Antibody Fv variants against a Sphingobacterium DUF4286 protein

The target is a DUF4286 domain-containing protein from Sphingobacterium: MYLYNISIIIEESQHHALFSWVQQSWIPTLPADTKLLKMVNSPHEGYTYCIQLIVNDEQQIQHFQSEHISSLQAHIAQHHSEKAFIFDSVMQYL

Starting Fv (each chain numbered sequentially, H: heavy, L: light, target residues unprefixed): VH: QVQLVQSGAEVKKPGASVKVSCKAFGYKFLFFDIHWVRQAPGQGLEWVGWIFPLYATTNYAQKFQGRVTMTRDTSISTAYMELSRLRSDDTAVYYCARHNQTYSALDIWGQGTMVTVSS VL: DIQMTQSPSSVSASVGDRVTIACRASEGVGSYLNWYQQRPGKAPQLLIYAADTLHSGVPSRFSGSGSGTDFTLTINSLQPEDFATYYCQQSQLHTVTFGGGTKLEIK

Predicted starting complex, target first:
């Protein structure tokens, strides 16, 4: 059993626009068990949010990427290039 | 301008180590993976691994586990790849490339560093 | 590991021709498939990402298509500067796999 985490780092100038779209337009399209978190006391500039999903295997990650992450990537590429950044990680429950 | 500039060519003997540098310019170094990709003479592209500069987390291709180490110095926006216990089939051009997660692609490439391993 | 198979390994064509290069993944990769161009003696350059999206500055004669396992790069009206080797690459997982390359030679 794995936790799939996607971090979105948003520069101050882009924060209102991008986070409004994330919260109002993108999040409602995600599976109901998806969690949205705000990083408290970030060690770097900007706003950091995390989207987390519990998955059983890599195929579920691949489906989530194709169905949902691709639209986030397209939106950032079109509207927030070089001022919002994504990275992800896969963690295993022990 | 956004670019990656690599260290110069290296000639090594079998059993030695090599450390190649990759200096980033014109973008936020911390937030993009740096991938290393090699190309033996007349051959295709082979992925070696990546480092994420913000956390210094790494992922290496299984073929290179135990022989490769990737590091970075955030004060000079520079990534490094060290390959140990060199053998003749490690002779290749070694590229660094920026992975842009927004595109899921290697969007900026260094000029390459030729590493020659010969007796 | 996801294996990437390109065909053909080489092709000879004339200026003005239409060229098609195929790439097949051993497992589905959705639209997470990129194309790179490598001119002789140069580093690779990103050409297409997300299967069909042209990278900035890439001429419109290039196009990509496909999803899942089967992908195609098409060059409409081949130009002299398109003489290069082309690589596909999957990017869905935290690892990277390249195709074997397709060398495009001008007759």
């Amino acid at each position: 059993m794995y936790l799939y985490n996607i971090s979105i780092i948003i520069e101050e100038s882009q924060h209102h626009a991008l986070f409004s779209w994330v919260q109002q337009s993108w999040i409602p399209t995600l599976p109901a068990d998806t969690k949205l978190l705000k990083m408290v006391n970030s060690p770097h500039e900007g706003y950091t949010y995390c989207i987390q999903l519990i998955v059983n295997d890599e195929q579920q990650i691949q489906h989530f990427q194709s169905e949902h992450i691709s639209s986030l990537q397209a939106h950032i590429a079109q509207h927030h290039s070089e001022k919002a950044f994504i990275f992800d990680s896969v963690m295993q429950y022990l | 301008q956004v670019q990656l500039v690599q260290s110069g060519a290296e000639v090594k003997k079998p059993g030695a180590s090599v450390k190649v540098s990759c200096k980033a310019f014109g973008y936020k170094f911390l937030f993009f993976d740096i991938h290393w990709v090699r190309q033996a003479p007349g051959q295709g592209l082979e992925w070696v691994g990546w480092i994420f500069p913000l956390y210094a987390t790494t992922n290496y291709a299984q073929k290179f586990q135990g022989r490769v180490t990737m590091t970075r110095d955030t004060s000079i926006s520079t990534a490094y790849m060290e390959l140990s216990r060199l053998r003749s089939d490690d002779t290749a051009v070694y590229y660094c490339a920026r992975h842009n997660q927004t595109y899921s692609a290697l969007d900026i490439w260094g000029q390459g560093t030729m590493v020659t391993v010969s007796s | 590991d996801i294996q990437m198979t390109q065909s053909p390994s080489s092709v000879s064509a004339s200026v003005g021709d239409r060229v098609t290069i195929a790439c097949r993944a051993s497992e589905g990769v959705g639209s997470y498939l990129n194309w790179y161009q490598q001119r002789p003696g140069k580093a690779p350059q990103l050409l297409i990402y997300a299967a069909d999206t042209l990278h900035s500055g890439v001429p419109s004669r290039f196009s990509g298509s496909g999803s899942g396992t089967d992908f195609t790069l098409t060059i409409n009206s081949l130009q002299p500067e398109d003489f290069a080797t082309y690589y596909c690459q999957q990017s869905q997982l935290h690892t990277v796999t390249f195709g074997g390359g397709t060398k495009l030679e001008i007759k």

Every structure and binding outcome here comes from prediction, not measurement.

Design 1. L:L93K replaces a CDR-L3 leucine that rests against target Q62. Predicted verdict: a large loss relative to the starting baseline. No reliable pose emerges, but a charged side chain may suit this packing site poorly.

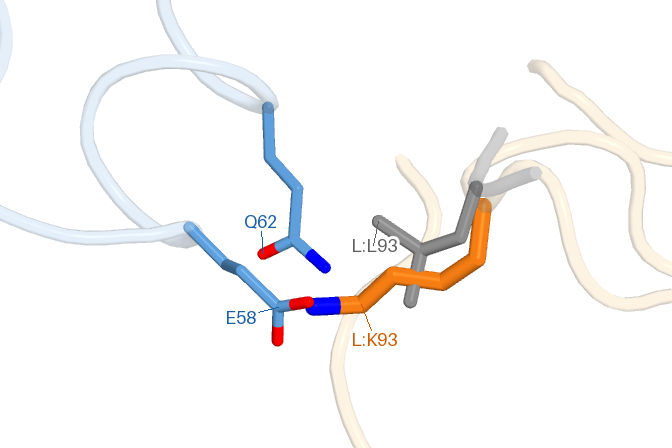
L:L93K overlaid on the baseline pose near E58 and Q62, with the old side chain gray, the new one orange and target residues blue. The close-ups each come from a single predicted structure, whose polar contacts are dashed; the text goes by what most predictions agree on, which may be fewer bonds.

Design 2. L:H94N changes the next residue, a histidine lying against target D88. The binder bearing it is predicted to stick far worse than the baseline. Its placement is uncertain; asparagine may be too small to stand in for the ring.

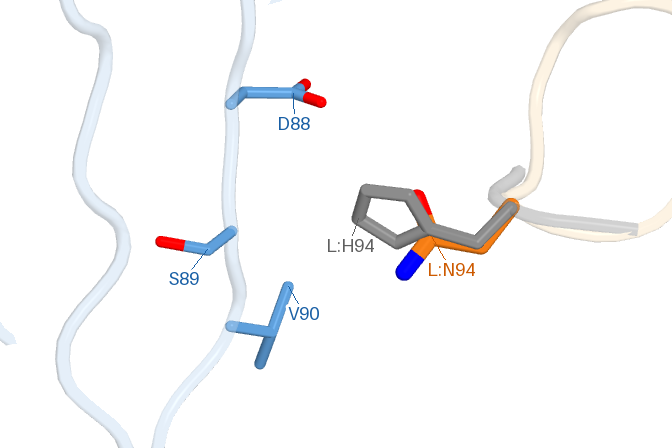
L:H94N overlaid on the baseline pose near target D88, S89 and V90.

Design 3. H:F31M + H:T102F alters a CDR-H1 ring touching target I9, H44 and F85, and a CDR-H3 threonine touching I76 and A77. The target is expected to find this a much looser partner. There is no dependable pose, and the two effects cannot be separated.

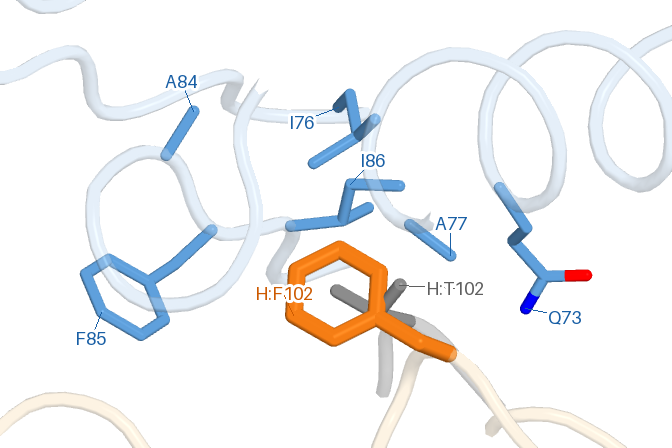
H:T102F with target Q73, I76, A77, A84, F85 and I86.

Design 4. L:G30N adds a side chain to a CDR-L1 glycine that grazes target S66. Computed verdict: a large loss. The contacts do not explain it, and no clear pose results; the loop may need glycine's flexibility or small size.

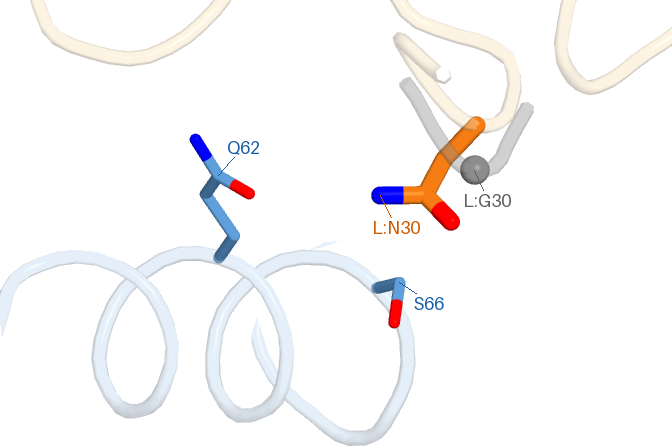
L:G30N with target Q62 and S66.

Design 5. H:Y55P replaces a CDR-H2 tyrosine that leans on target F87. This binder is predicted to hold on far less well than the baseline. The complex cannot be placed reliably. Proline removes the ring and constrains the backbone, and either could matter.

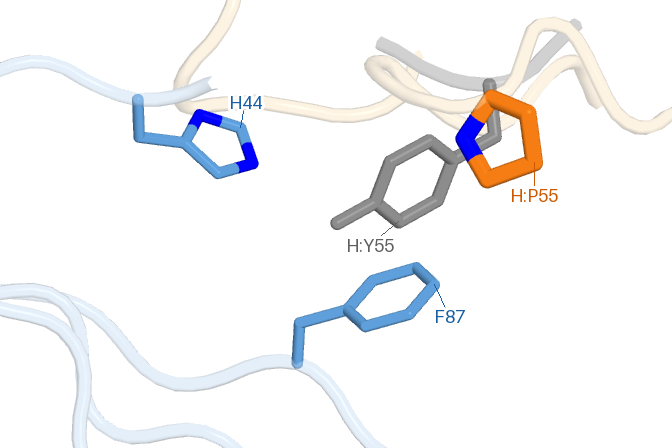
H:Y55P with target H44 and F87.

Design 6. H:Y55A trims the same tyrosine beside F87 to a methyl group. The target is expected to find it a much weaker partner. Again no pose is trustworthy. Since alanine fails without proline's constraint, the missing ring is the likelier shared cause.

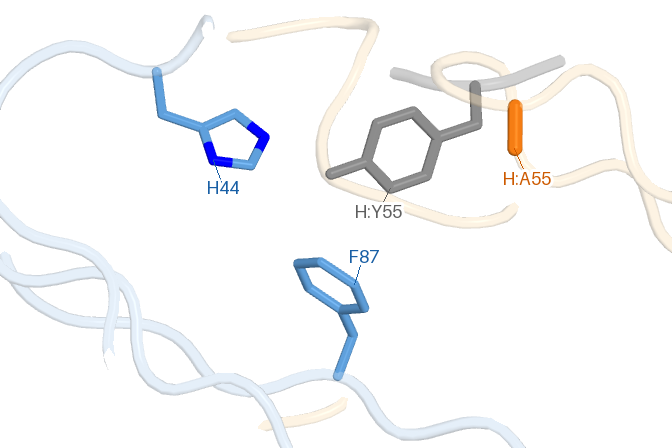
H:Y55A with target H44 and F87.

Design 7. H:Q101L + L:Q92Y replaces two glutamines. The first, in CDR-H3, touches target I86 and hydrogen-bonds to D88 and, through its backbone, Q73; the second, in CDR-L3, bonds to Q62, Q65 and S66. Predicted verdict: a large loss. No firm pose remains. Lost polar contacts could be responsible, but neither mutation is tested alone.

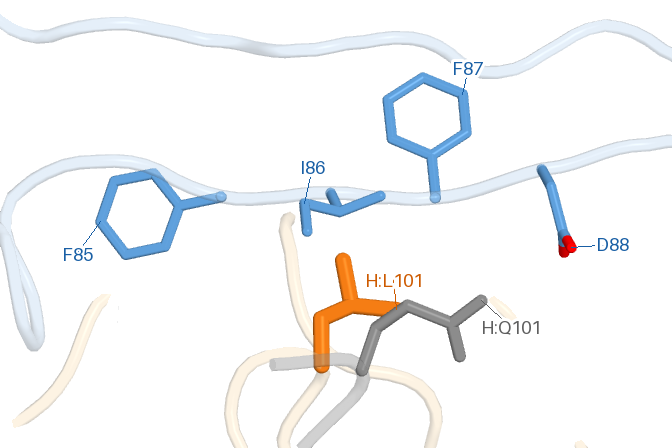
H:Q101L overlaid on the baseline pose near target F85, I86, F87 and D88.

Design 8. H:Q101S shortens the glutamine that contacts target Q73, I86 and D88. The binder bearing it is predicted to stick better and becomes the baseline. Serine gives up the D88 bond, keeps the other contacts and hydrogen-bonds to the backbone of I86. Elsewhere, H:W50 meets F87 and H:F32 meets E82, while H:K28 leaves F85. A short polar side chain probably seats the loop better against the target strand.

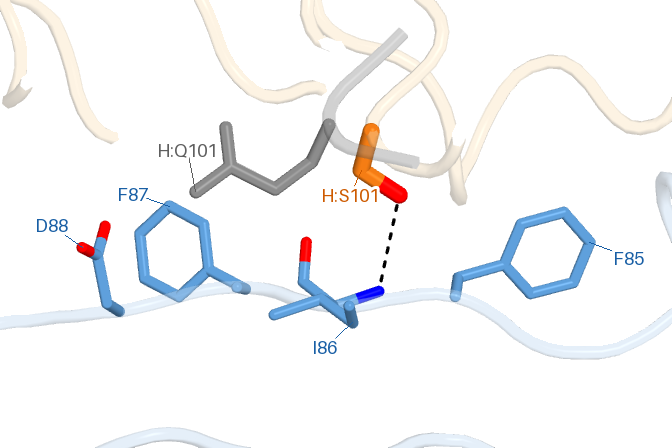
H:Q101S with target F85, I86, F87 and D88.

Design 9. H:K28D reverses the charge of a CDR-H1 lysine salt-bridged to target E11. The target is expected to find this a far looser partner. The pose is unresolved, but repulsion plausibly replaces attraction.

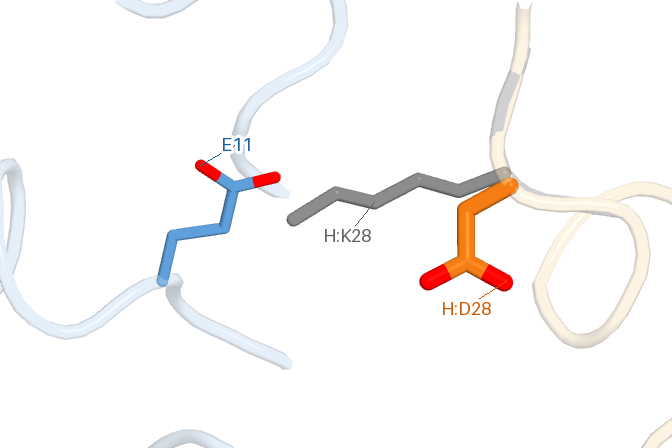
H:K28D overlaid on the baseline pose near target E11.

Design 10. H:F31P removes the ring covering target I9 and F85. Computed verdict: a large loss. No convincing pose is found. Proline probably cannot cover this hydrophobic patch and may also distort CDR-H1.

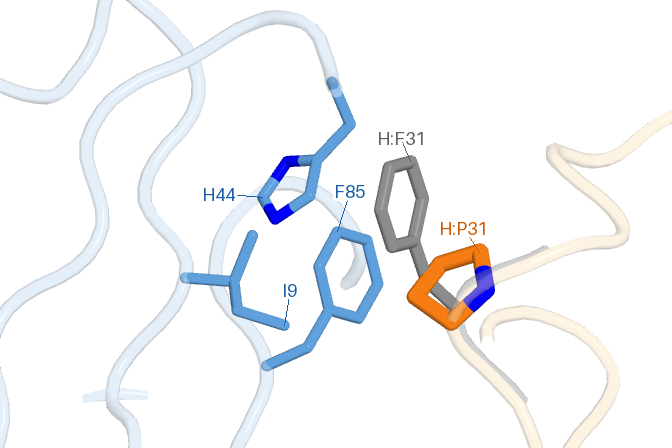
H:F31P overlaid on the baseline pose near target I9, H44 and F85.

Design 11. L:L93S replaces the leucine that now touches target E58, I61 and Q62. This binder is predicted to stick far worse than the baseline. It has no reliable pose. With both lysine and serine failing, the site appears to need nonpolar bulk.

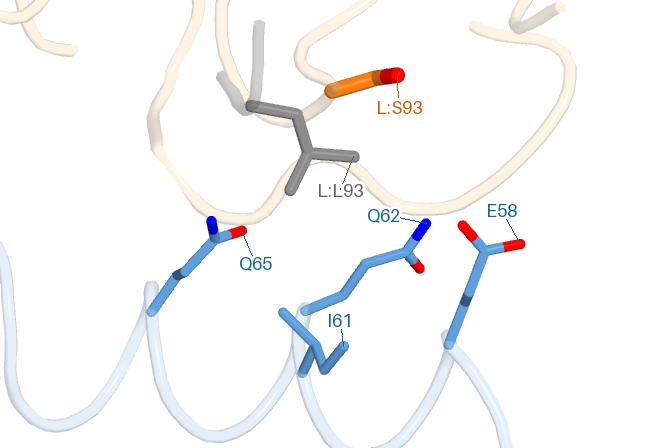
L:L93S with target E58, I61, Q62 and Q65.

Design 12. H:F32Q exchanges a CDR-H1 ring lying against target E82 and F85 for an amide. The target is expected to find it a tighter partner, and it becomes the baseline. Glutamine keeps the F85 contact, H:K28 returns to F85, and the L:Q92 backbone bonds to Q65. A polar residue may be more comfortable beside the acidic E82.

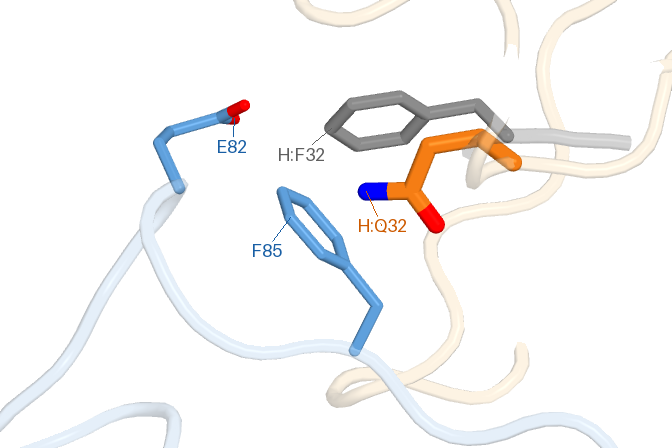
H:F32Q with target E82 and F85.

Design 13. H:T57M lengthens a CDR-H2 residue that only brushes target F87. Predicted verdict: a gain, carried into the baseline. Methionine now packs against F87, although the L:Q92 backbone bond to Q65 disappears. The flexible nonpolar chain likely helps bury the target's ring.

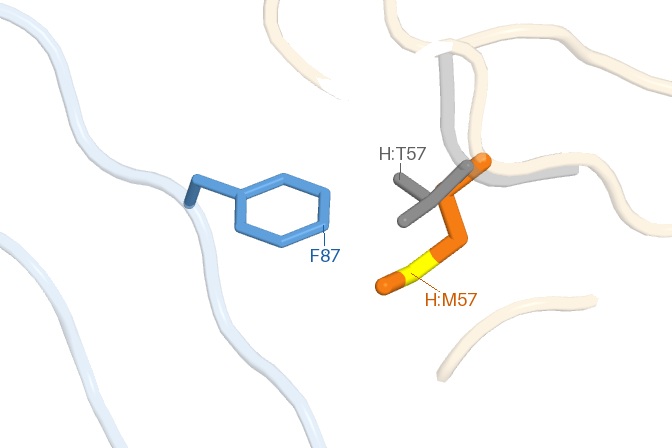
H:T57M with target F87.

Design 14. H:T102S removes a methyl group from the threonine against target I76 and A77. The binder is predicted to stick about as well as the baseline, which stays unchanged. Serine keeps both helix contacts, so the methyl seems dispensable.

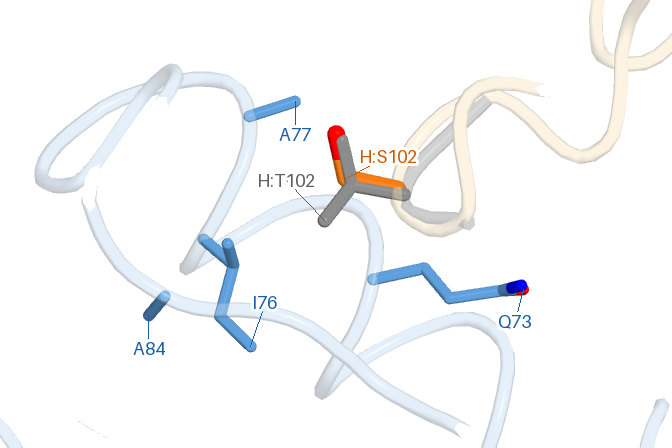
H:T102S with target Q73, I76, A77 and A84.

Design 15. H:D33K + H:T102S pairs that mutation beside I76 and A77 with a charge reversal at a CDR-H1 aspartate that scarcely reaches target F87. The target is expected to find this a tighter partner, and both mutations enter the baseline. Lysine lies against F87 and serine keeps its contacts, while H:S104 loses its bond to Q73. Since H:T102S alone is neutral, H:D33K probably supplies the gain, through added packing and perhaps a charge better suited to this acidic surface.

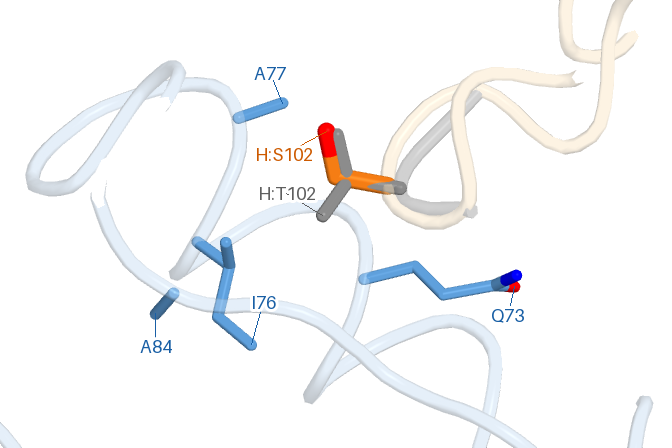
H:T102S with target Q73, I76, A77 and A84.

Design 16. L:Y49F removes the hydroxyl from a framework tyrosine in marginal contact with target A77. Computed verdict: neutral, so the baseline stands. Phenylalanine makes no consistent target contact, suggesting that the hydroxyl contributes little.

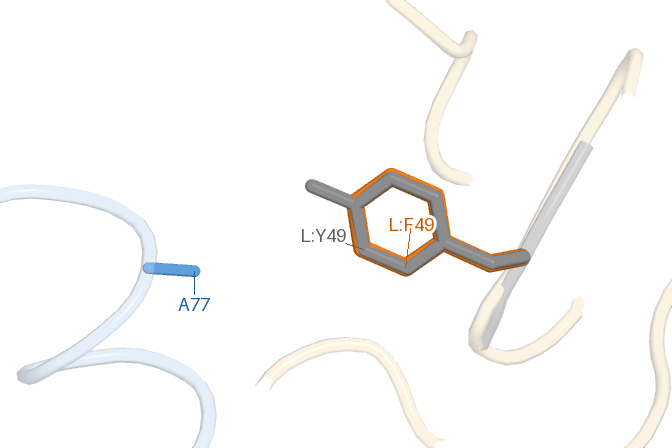
L:Y49F with target A77.

Design 17. H:S102Y puts a large ring where serine meets target I76 and A77. The binder bearing it is predicted to stick worse than the baseline. Tyrosine adds contact with S81 and hydrogen bonds to the backbones of E82 and A84, and gains elsewhere include an H:K33 salt bridge to D88. However, H:R98 loses its salt bridge to E82, H:Q32 leaves F85 and H:Y103 leaves A77. The bulk may displace contacts worth more than those it adds.

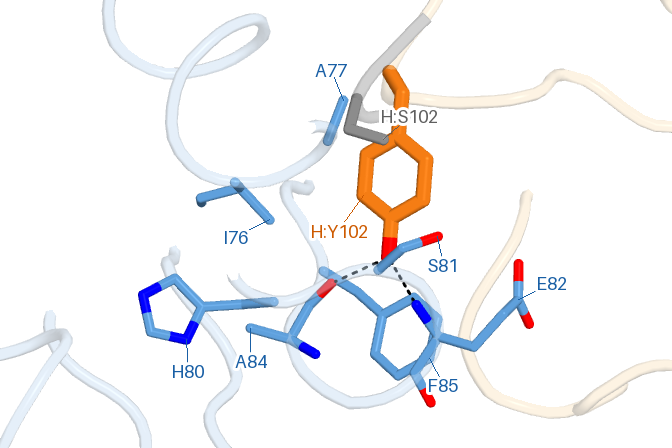
H:S102Y with target I76, A77, S81, E82 and A84.

Design 18. H:S102F + L:Q92S changes the same serine by I76 and A77, along with the glutamine resting on target Q62. The target is expected to find this a much looser partner. Phenylalanine also reaches A84 and F85, while L:S92 only skims Q65. H:K33 pairs with D88, H:S104 bonds to Q73, and H:D107 moves away from the like-charged E82. These seemingly helpful changes do not explain the loss; bulk at H:102, weaker packing at L:92, or both may be responsible.

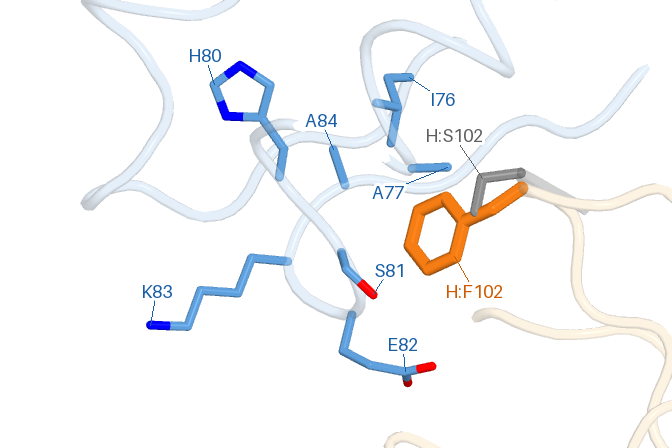
H:S102F with target I76, A77, H80, S81, E82, K83 and A84.

The best overall is design 15, which carries H:F32Q + H:D33K + H:T57M + H:Q101S + H:T102S and is predicted to bind far better than the start, with a confidently modelled interface: VH: QVQLVQSGAEVKKPGASVKVSCKAFGYKFLFQKIHWVRQAPGQGLEWVGWIFPLYAMTNYAQKFQGRVTMTRDTSISTAYMELSRLRSDDTAVYYCARHNSSYSALDIWGQGTMVTVSS VL: DIQMTQSPSSVSASVGDRVTIACRASEGVGSYLNWYQQRPGKAPQLLIYAADTLHSGVPSRFSGSGSGTDFTLTINSLQPEDFATYYCQQSQLHTVTFGGGTKLEIK

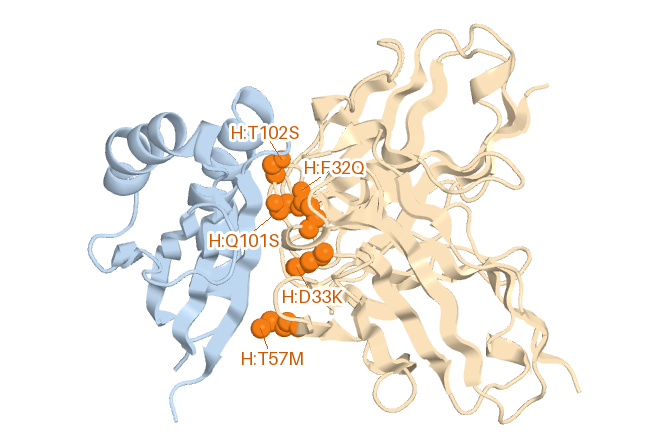
The final complex, with the target pale blue, the binder pale orange and side chains that differ from the start as orange spheres.

The predictions favor a binder that covers the target's hydrophobic strand residues. H:F31 lies over I9 and F85, while H:W50, H:F52 and H:Y55 surround F87, helped by long side chains at H:M57 and H:K33. Around this patch they favor positive or polar residues: H:K28 pairs with E11 and E45, H:R98 pairs with E82, and glutamine does better than phenylalanine at H:32. In CDR-H3, small hydroxyl-bearing residues suit H:101, against the I86 backbone, and H:102, against I76 and A77.

On the light chain, the favored design keeps L:Y32 bonded to Q65, S70 and Q73, L:Q92 against Q62 and L:H94 against V90. It also retains L:G30 and L:L93, though neither is a prominent contact in the final model. The predictions argue against an acid at H:28, proline at H:31, removing the ring at H:55 or L:94, polar replacements at L:93, asparagine at L:30, and aromatic bulk at H:102, even when that bulk adds contacts.